# Substitutions in a helical minibinder against HitA

This site on HitA, a protein from Betaproteobacteria, poses a mixed chemical problem. Nonpolar side chains lie among acidic and basic ones, mostly on loops, so a binder must fit an uneven surface whose character changes from one residue to the next.

The target sequence is: MTDCIFCKIVSKDIPASIVYEDDDMVCFKDINPSAPVHLLLIPKTHFDSLAHAKPEHEALLGKMMMKVPQIAADNGLANGFKTQINTGKGGGQEVFHLHIHILGRPA

The starting minibinder, 78 residues long, meets the site with two helices: SSRRELRRLERRLERIQRRYERISRALKRLAKRVQADDSISPGEKKRIFEAIYKIEMIIVRAKNRAEDMLEEVRRQLQ

The predicted pose of the binder on its target:
């Protein structure tokens, strides 16, 4: 989606502080962090939210969830972190490209 | 009267949304020019890109508020 800010980050049209990237996903620092470490893990494939996930996204979501602990540990959160998905306006979602928040305070 | 006022507000909110879309596209073009400009140091590029990202988030939040207002206006027009 060319109008989506996270799609622009995936395409490198807007650079971000990327801490992890593979063929399926990108993780970067939130520009307005709400914790000492606040990362956003996003799929390269656009879908608006967890409520919009389709069967073809099952493997991708599994890969993303399985990658979270490694990304957290690599960014100072080996002793624990919060994993949060805001779904829809009622859940506080502001950017409608699925993203997983990884939040914590380094030890 | 009240329906005419709601129609006026609807059109104004739609115009506001289109304005935000134009600004976002202009920011994309700016980011591309900055990226391609080798006379700008990597440190300055980083600061400029962080500013662009912050402005895009301000736009996202403003567009979300305008969309919420549009949904409510359209609901009242039903």
């Amino acid at each position: 989606m060319t109008d989506c800010i996270f799609c622009k980050i995936v395409s490198k049209d807007i650079p971000a502080s990327i801490v992890y990237e593979d063929d399926d996903m990108v993780c970067f620092k939130d520009i307005n962090p709400s914790a000492p470490v606040h990362l956003l893990l996003i799929p390269k494939t656009h879908f608006d939210s967890l409520a919009h996930a389709k069967p073809e996204h099952e493997a991708l979501l599994g890969k993303m969830m399985m990658k979270v602990p490694q990304i957290a540990a690599d960014n100072g959160l080996a002793n624990g972190f919060k994993t949060q998905i805001n779904t829809g306006k009622g859940g506080g979602q502001e950017v409608f490209h699925l993203h997983i928040h990884i939040l914590g305070r380094p030890a | 009267s009240s329906r005419r006022e709601l129609r006026r507000l609807e059109r104004r909110l739609e115009r506001i949304q289109r304005r935000y879309e134009r600004i976002s596209r202009a920011l994309k073009r700016l980011a591309k020019r900055v990226q391609a400009d080798d006379s700008i140091s990597p440190g300055e590029k980083k600061r400029i890109f962080e500013a662009i990202y912050k402005i895009e988030m301000i736009i996202v939040r403003a567009k979300n508020r305008a969309e919420d207002m549009l949904e409510e206006v359209r609901r009242q027009l039903q």

All structures and binding effects described here are computed predictions, not measurements. Each candidate is made from the current lead, the best design so far, and compared with it. Residues belong to the binder unless marked as the target's.

## Glu50Arg

Glu50, on helix 2, rests against target Ile31. Benchmarked against the current lead, the Glu50Arg candidate ranks far lower for predicted binding. It has no reliably modelled complex, so its contacts are unknown. Reversing the charge and lengthening the side chain could each be responsible.

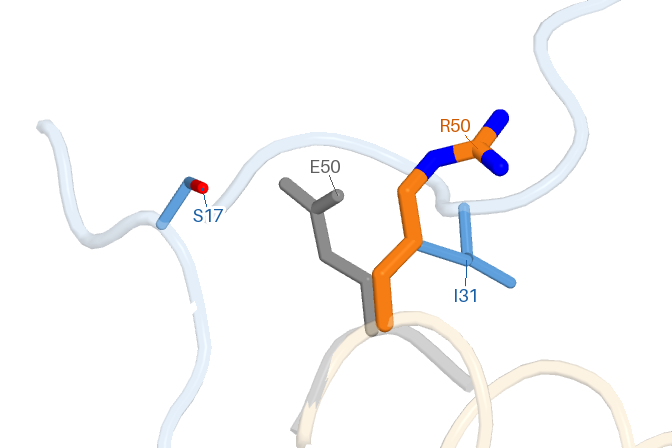
Glu50Arg is overlaid on the earlier design's pose near target Ser17 and Ile31, with the old side chain gray, the new one orange and target residues blue. In every panel, a dashed line is a polar contact in that particular model; the text counts only contacts that most of the models share.

## Lys54Tyr

Lys54, one turn along helix 2, also leans on target Ile31. The way I read the prediction, Lys54Tyr is a loss for binding. The candidate's placement is uncertain, but a rigid ring may be a poor replacement for lysine's flexible hydrocarbon stem.

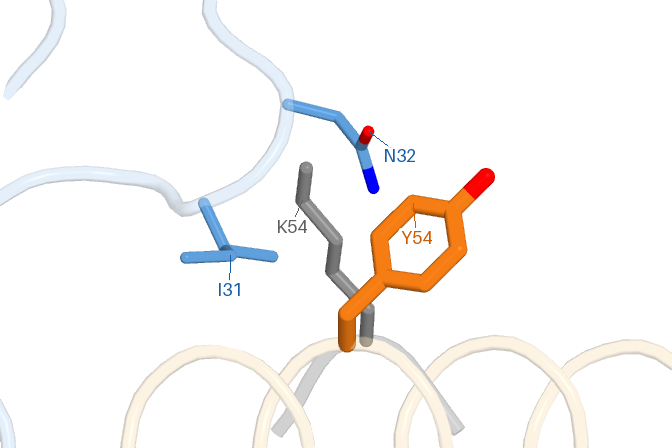
Lys54Tyr is shown with target Ile31 and Asn32.

## Phe49Ile

Phe49, on helix 2, lies against target Pro15. With Phe49Ile, predicted affinity falls far below that of the current lead, and no dependable binding geometry emerges. Aromatic faces often pair well with proline rings, and the smaller, branched isoleucine probably cannot supply that surface.

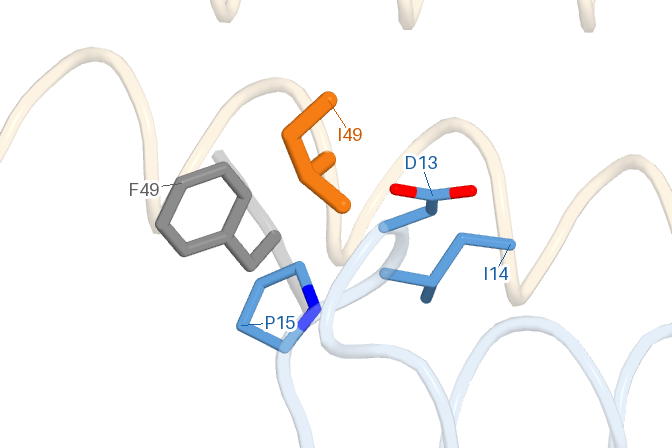
Phe49Ile appears beside target Asp13, Ile14 and Pro15.

## Lys32Tyr

Lys32, on helix 1, only grazes target Asp13. The Lys32Tyr candidate's engagement with the target is predicted to fade sharply. The binder cannot be placed reliably, and so faint an original contact does not explain the size of the loss. Tyrosine's bulk is one possible cause.

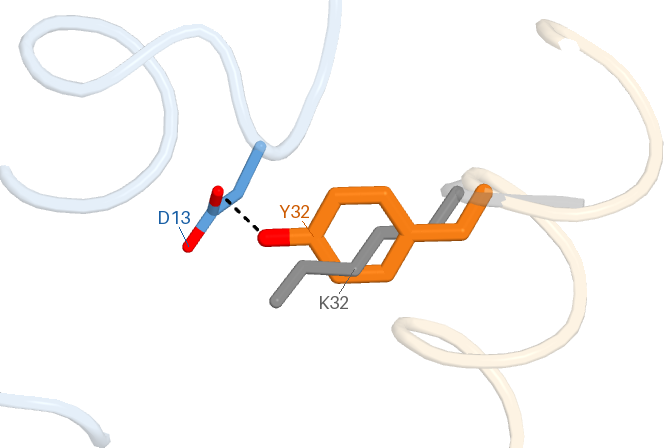
Lys32Tyr is drawn with target Asp13.

## Glu21Leu/Lys63Asp

Glu21, on helix 1, holds its negative charge near target Asp3, while Lys63, on helix 2, forms a salt bridge with that same aspartate. The binder carrying Glu21Leu/Lys63Asp far outperforms the current lead in predicted binding and takes its place.

Leu21 now packs against target Thr2, and Asp63 hydrogen-bonds to the backbone of target Met1. Nearby, Ser24 also meets target Thr2, and Arg25 gains a salt bridge to target Asp3. Relieving repulsion while giving that aspartate a new partner plausibly helps, though neither substitution can be credited alone.

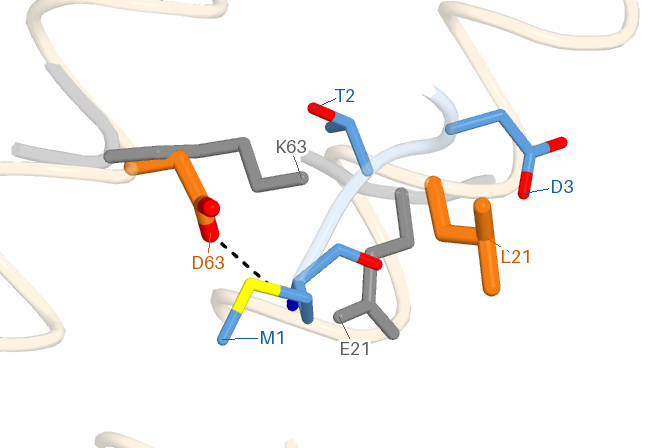
Glu21Leu/Lys63Asp is shown with target Met1, Thr2 and Asp3.

## Arg25His/Lys28Arg

On helix 1, Arg25 pairs with target Asp3, and Lys28 both packs and forms a salt bridge with target Asp13. Compared with the current lead, Arg25His/Lys28Arg ranks lower for computed binding.

His25 keeps a hydrogen bond to target Asp3, Arg28 merely brushes target Asp3, Lys8 and Asp13, and Ser24 loses its packing against target Thr2. Histidine is shorter than arginine and mostly neutral, so weaker charge pairing may contribute, but the two substitutions are not separated.

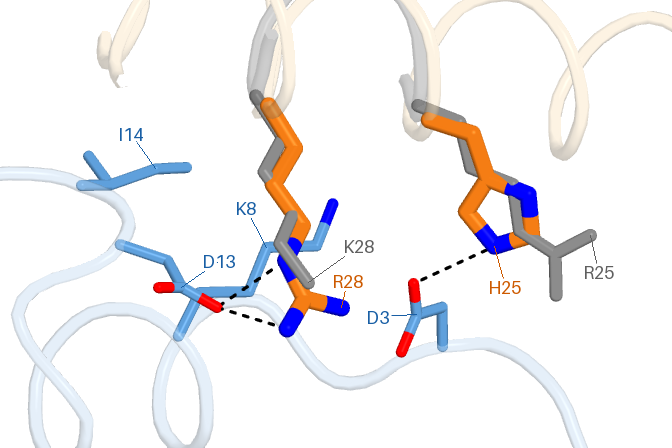
Arg25His/Lys28Arg appears with target Asp3, Lys8, Asp13 and Ile14.

## Tyr53Leu

Tyr53, on helix 2, sits against a nonpolar patch formed by target Ile5, Ile9, Phe28 and Ile31. As I see it, Tyr53Leu is a large predicted gain for binding, and this candidate becomes the current lead.

Leu53 keeps the isoleucine contacts and exchanges target Phe28 for target Ile14 and Ala16. On helix 1, Lys28 gains packing against target Lys8, and Lys32 a salt bridge to target Asp13. A compact aliphatic side chain probably fits the patch better, letting the neighboring helix settle closer.

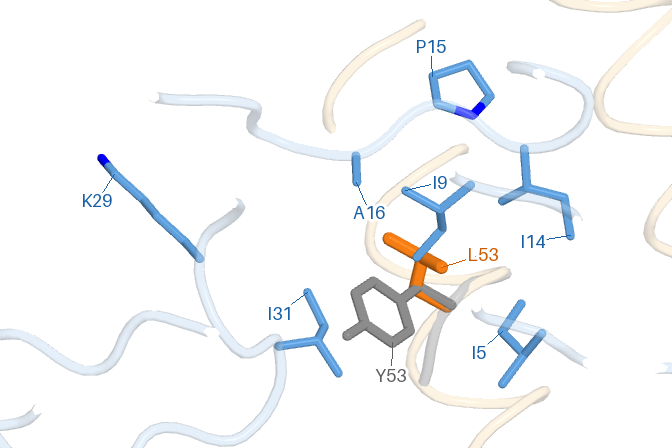
Tyr53Leu is drawn among target residues including Ile5, Ile9, Ile14, Ala16 and Ile31.

## Leu53Pro/Arg61Pro

Leu53 occupies that patch, while Arg61, farther along helix 2, lies against target Glu94 in a salt bridge. Under Leu53Pro/Arg61Pro, predicted affinity is greatly diminished, and there is no trustworthy model of the complex. Proline lacks the backbone amide hydrogen that helical bonding needs, so either substitution could distort helix 2 as well as remove contacts.

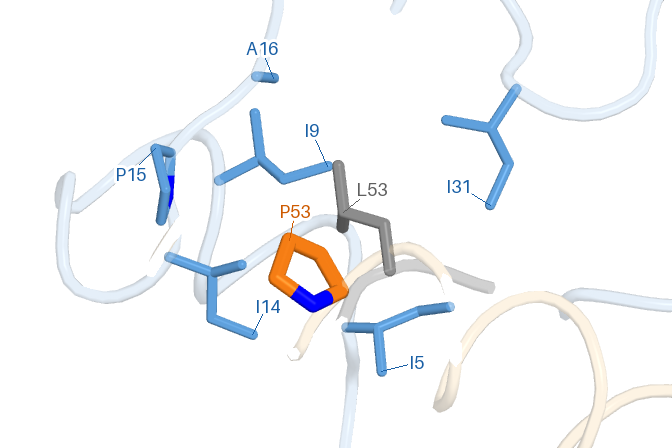
Leu53Pro is shown with target residues including Ile5, Ile9, Ile14 and Ile31.

## Lys32His

Lys32 now packs against target Asp13 and pairs with its charge. The Lys32His candidate's modelled engagement remains about steady, so the current lead stays. His32 preserves the packing and offers a hydrogen bond, which apparently suffices. A ring as such is therefore unlikely to explain the tyrosine result, although that came from an earlier lead.

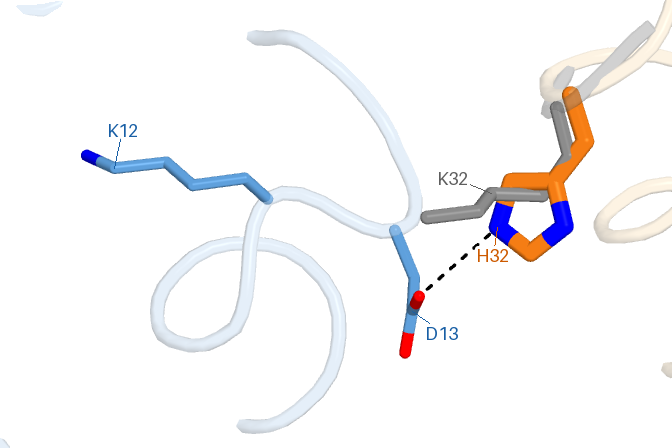
Lys32His appears beside target Lys12 and Asp13.

## Lys54Tyr alongside Leu53

Lys54 still rests on target Ile31, but its own neighbor is now leucine. This binder carrying Lys54Tyr underperforms the current lead in predicted binding. Tyr54 lies against target Asn32 instead, suggesting that the ring gives up a useful nonpolar contact. That would also fit its earlier result.

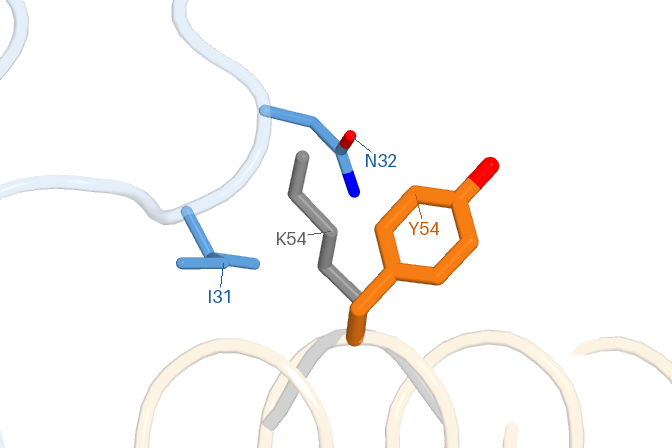
Lys54Tyr is drawn near target Ile31 and Asn32.

## Gln35Arg

Gln35, on helix 1, hydrogen-bonds to the backbone of target Lys12 and Asp13 and touches target Pro15. Set against the current lead, Gln35Arg ranks lower for predicted binding.

Arg35 retains only the bond to target Lys12. Lys32 also loses its hold on target Asp13, and Glu56 its packing against target Ile14. Glutamine's amide can both donate and accept hydrogen bonds, which probably suits this loop better than arginine's longer, donor-only side chain.

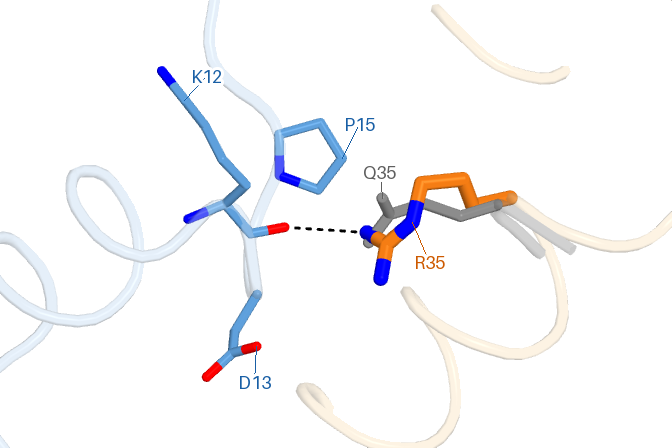
Gln35Arg is shown with target Lys12, Asp13 and Pro15.

## Lys28Thr

Lys28 lies against target Lys8 and Asp13, forming a salt bridge with the latter. I read Lys28Thr as a predicted gain for binding, and it is carried forward.

Thr28 packs against target Lys8 and hydrogen-bonds to it, while Glu56 loses its salt bridge to that lysine. A short, neutral hydroxyl side chain may suit this positively charged neighbor well enough to outweigh the lost ion pairs.

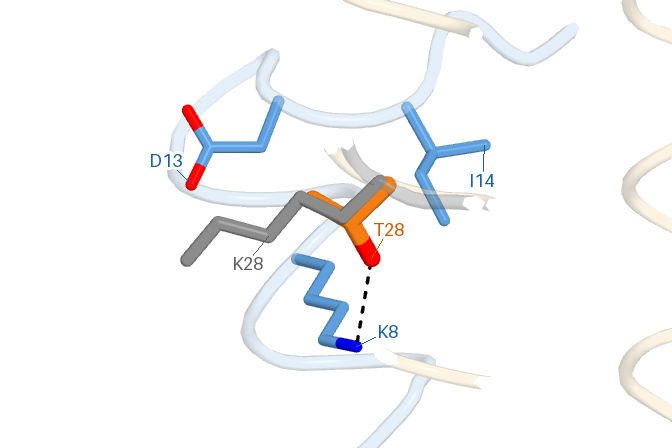
Lys28Thr appears with target Lys8, Asp13 and Ile14.

## Leu53Phe/Lys54Met

Leu53 contacts target Ile5, Ile9, Ile14, Ala16 and Ile31, sharing the last with Lys54. With Leu53Phe/Lys54Met, computed affinity drops relative to the current lead.

Met54 keeps its contact, but Phe53 loses target Ile14 and Ala16. Ala31 also leaves target Ile14, and Gln35 loses its bonds to the target backbone, although Glu56 regains its bridge to target Lys8. As with Tyr53, an aromatic ring may hold helix 1 away, but Met54 could share the blame.

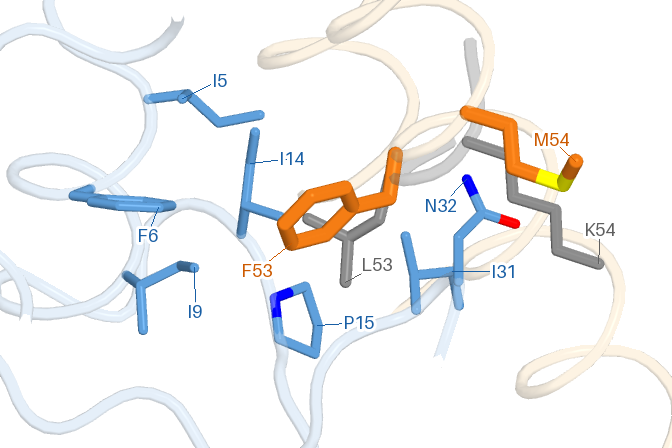
Leu53Phe/Lys54Met is drawn with target residues including Ile5, Ile9, Ile14 and Ile31.

## Gln17Arg/Glu56Ala

Gln17, on helix 1, skims target Met1, and Glu56, on helix 2, rests on target Ile5 and Ile14. The Gln17Arg/Glu56Ala candidate's engagement is expected to hold roughly steady, leaving the current lead in place.

Arg17 remains peripheral, and Ala56 scarcely reaches target Ile5. Meanwhile Leu21 meets target Met1, and Glu67 forms a salt bridge with target Lys89, perhaps offsetting the lost packing.

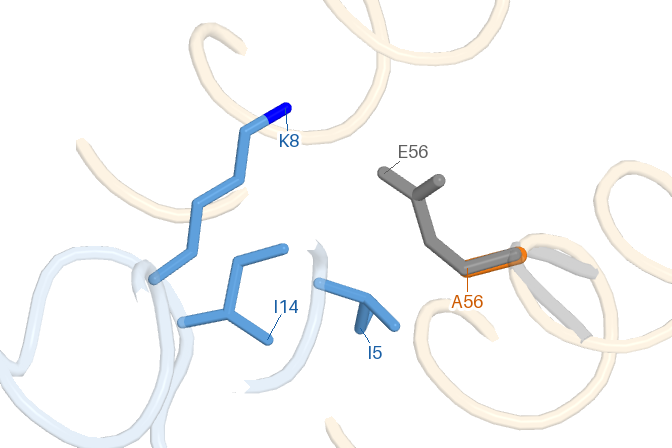
Glu56Ala is shown with target Ile5, Lys8 and Ile14.

## Glu71Gln

Glu71, late in helix 2, forms a salt bridge with target Lys89. The binder carrying Glu71Gln roughly matches the current lead in predicted binding and is not adopted. Gln71 makes no persistent target contact. The bridge may be dispensable because Asp68 also pairs with that lysine.

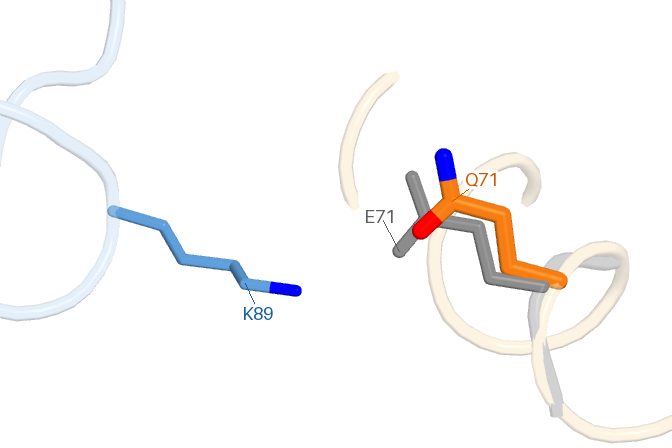
Glu71Gln appears with target Lys89.

## Ser24Ala

Ser24, on helix 1, hydrogen-bonds to target Lys8. Benchmarked against the current lead, Ser24Ala ranks about equally for predicted binding and is not kept. Lacking a hydroxyl, Ala24 hardly contacts that lysine, but Glu56 recovers a salt bridge to it, possibly compensating. Met57 replaces Glu56 against target Ile5.

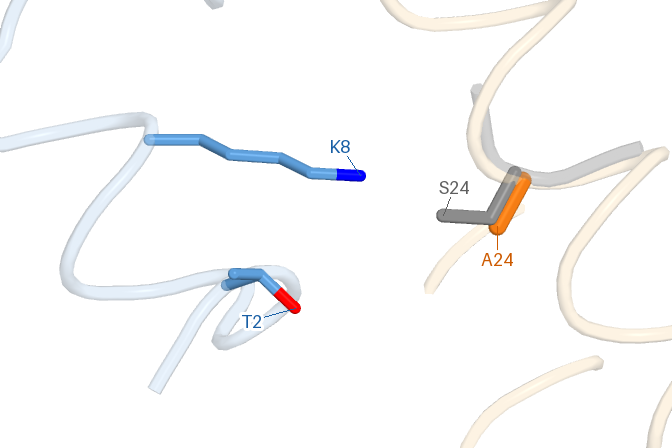
Ser24Ala is drawn with target Thr2 and Lys8.

## Leu21Ile

Leu21 sits against target Thr2. To my eye, Leu21Ile is a non-event for predicted binding, so leucine stays. Ile21 touches target Met1 and Thr2, and Glu67 also reaches target Met1. These similarly sized nonpolar side chains seem interchangeable here, despite the added contacts.

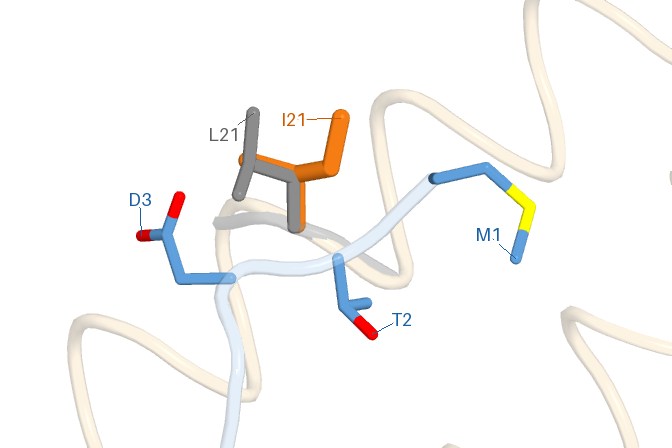
Leu21Ile is shown with target Met1, Thr2 and Asp3.

## Ile23Met

Ile23, on helix 1, has no lasting contact with the target. With Ile23Met, predicted affinity is essentially retained, and the current lead is unchanged. Met23 also stays off the interface, which probably explains the tolerance.

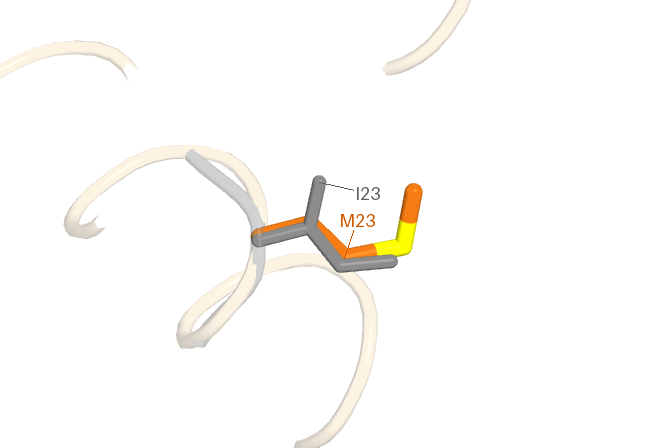
Ile23Met is shown with no target residue close enough to draw.

## The resulting design

The best design overall carries Glu21Leu/Lys28Thr/Tyr53Leu/Lys63Asp. It ranks far above the start for predicted binding, and its interface is modelled with confidence.

Its sequence is: SSRRELRRLERRLERIQRRYLRISRALTRLAKRVQADDSISPGEKKRIFEAILKIEMIIVRADNRAEDMLEEVRRQLQ

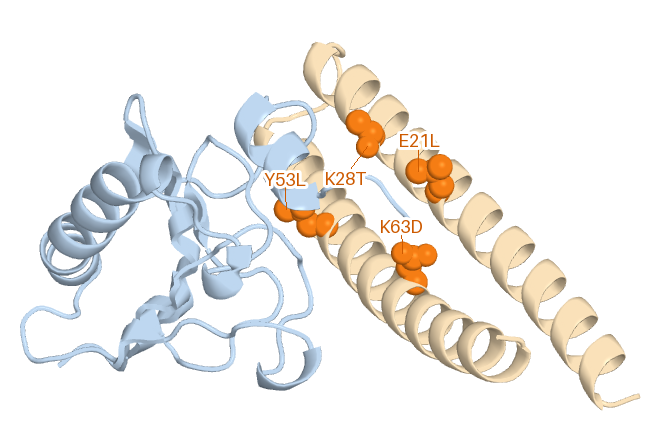
The whole final complex shows the target in pale blue, the binder in pale orange and side chains that differ from the start as orange spheres.

## What this target wants from a binder

The predictions favor a nonpolar center on helix 2: leucine at 53 against the target's isoleucine-rich patch, phenylalanine at 49 against target Pro15, and Glu50 and Lys54 beside target Ile31. On helix 1 they favor polar groups of suitable reach: threonine at 28 for target Lys8, lysine or histidine at 32 for target Asp13, and glutamine at 35 for the target's loop backbone.

Near the target's amino terminus, the favored combination is leucine or isoleucine at 21 with Asp63, keeping Arg25 opposite target Asp3. Positions 17, 23, 24, 56 and 71 tolerate the substitutions tried.

The predictions disfavor tyrosine at 32, 53 or 54, arginine at 35 or 50, and isoleucine at 49. On evidence from paired substitutions only, they also disfavor prolines within helix 2, Phe53 with Met54, and His25 with Arg28.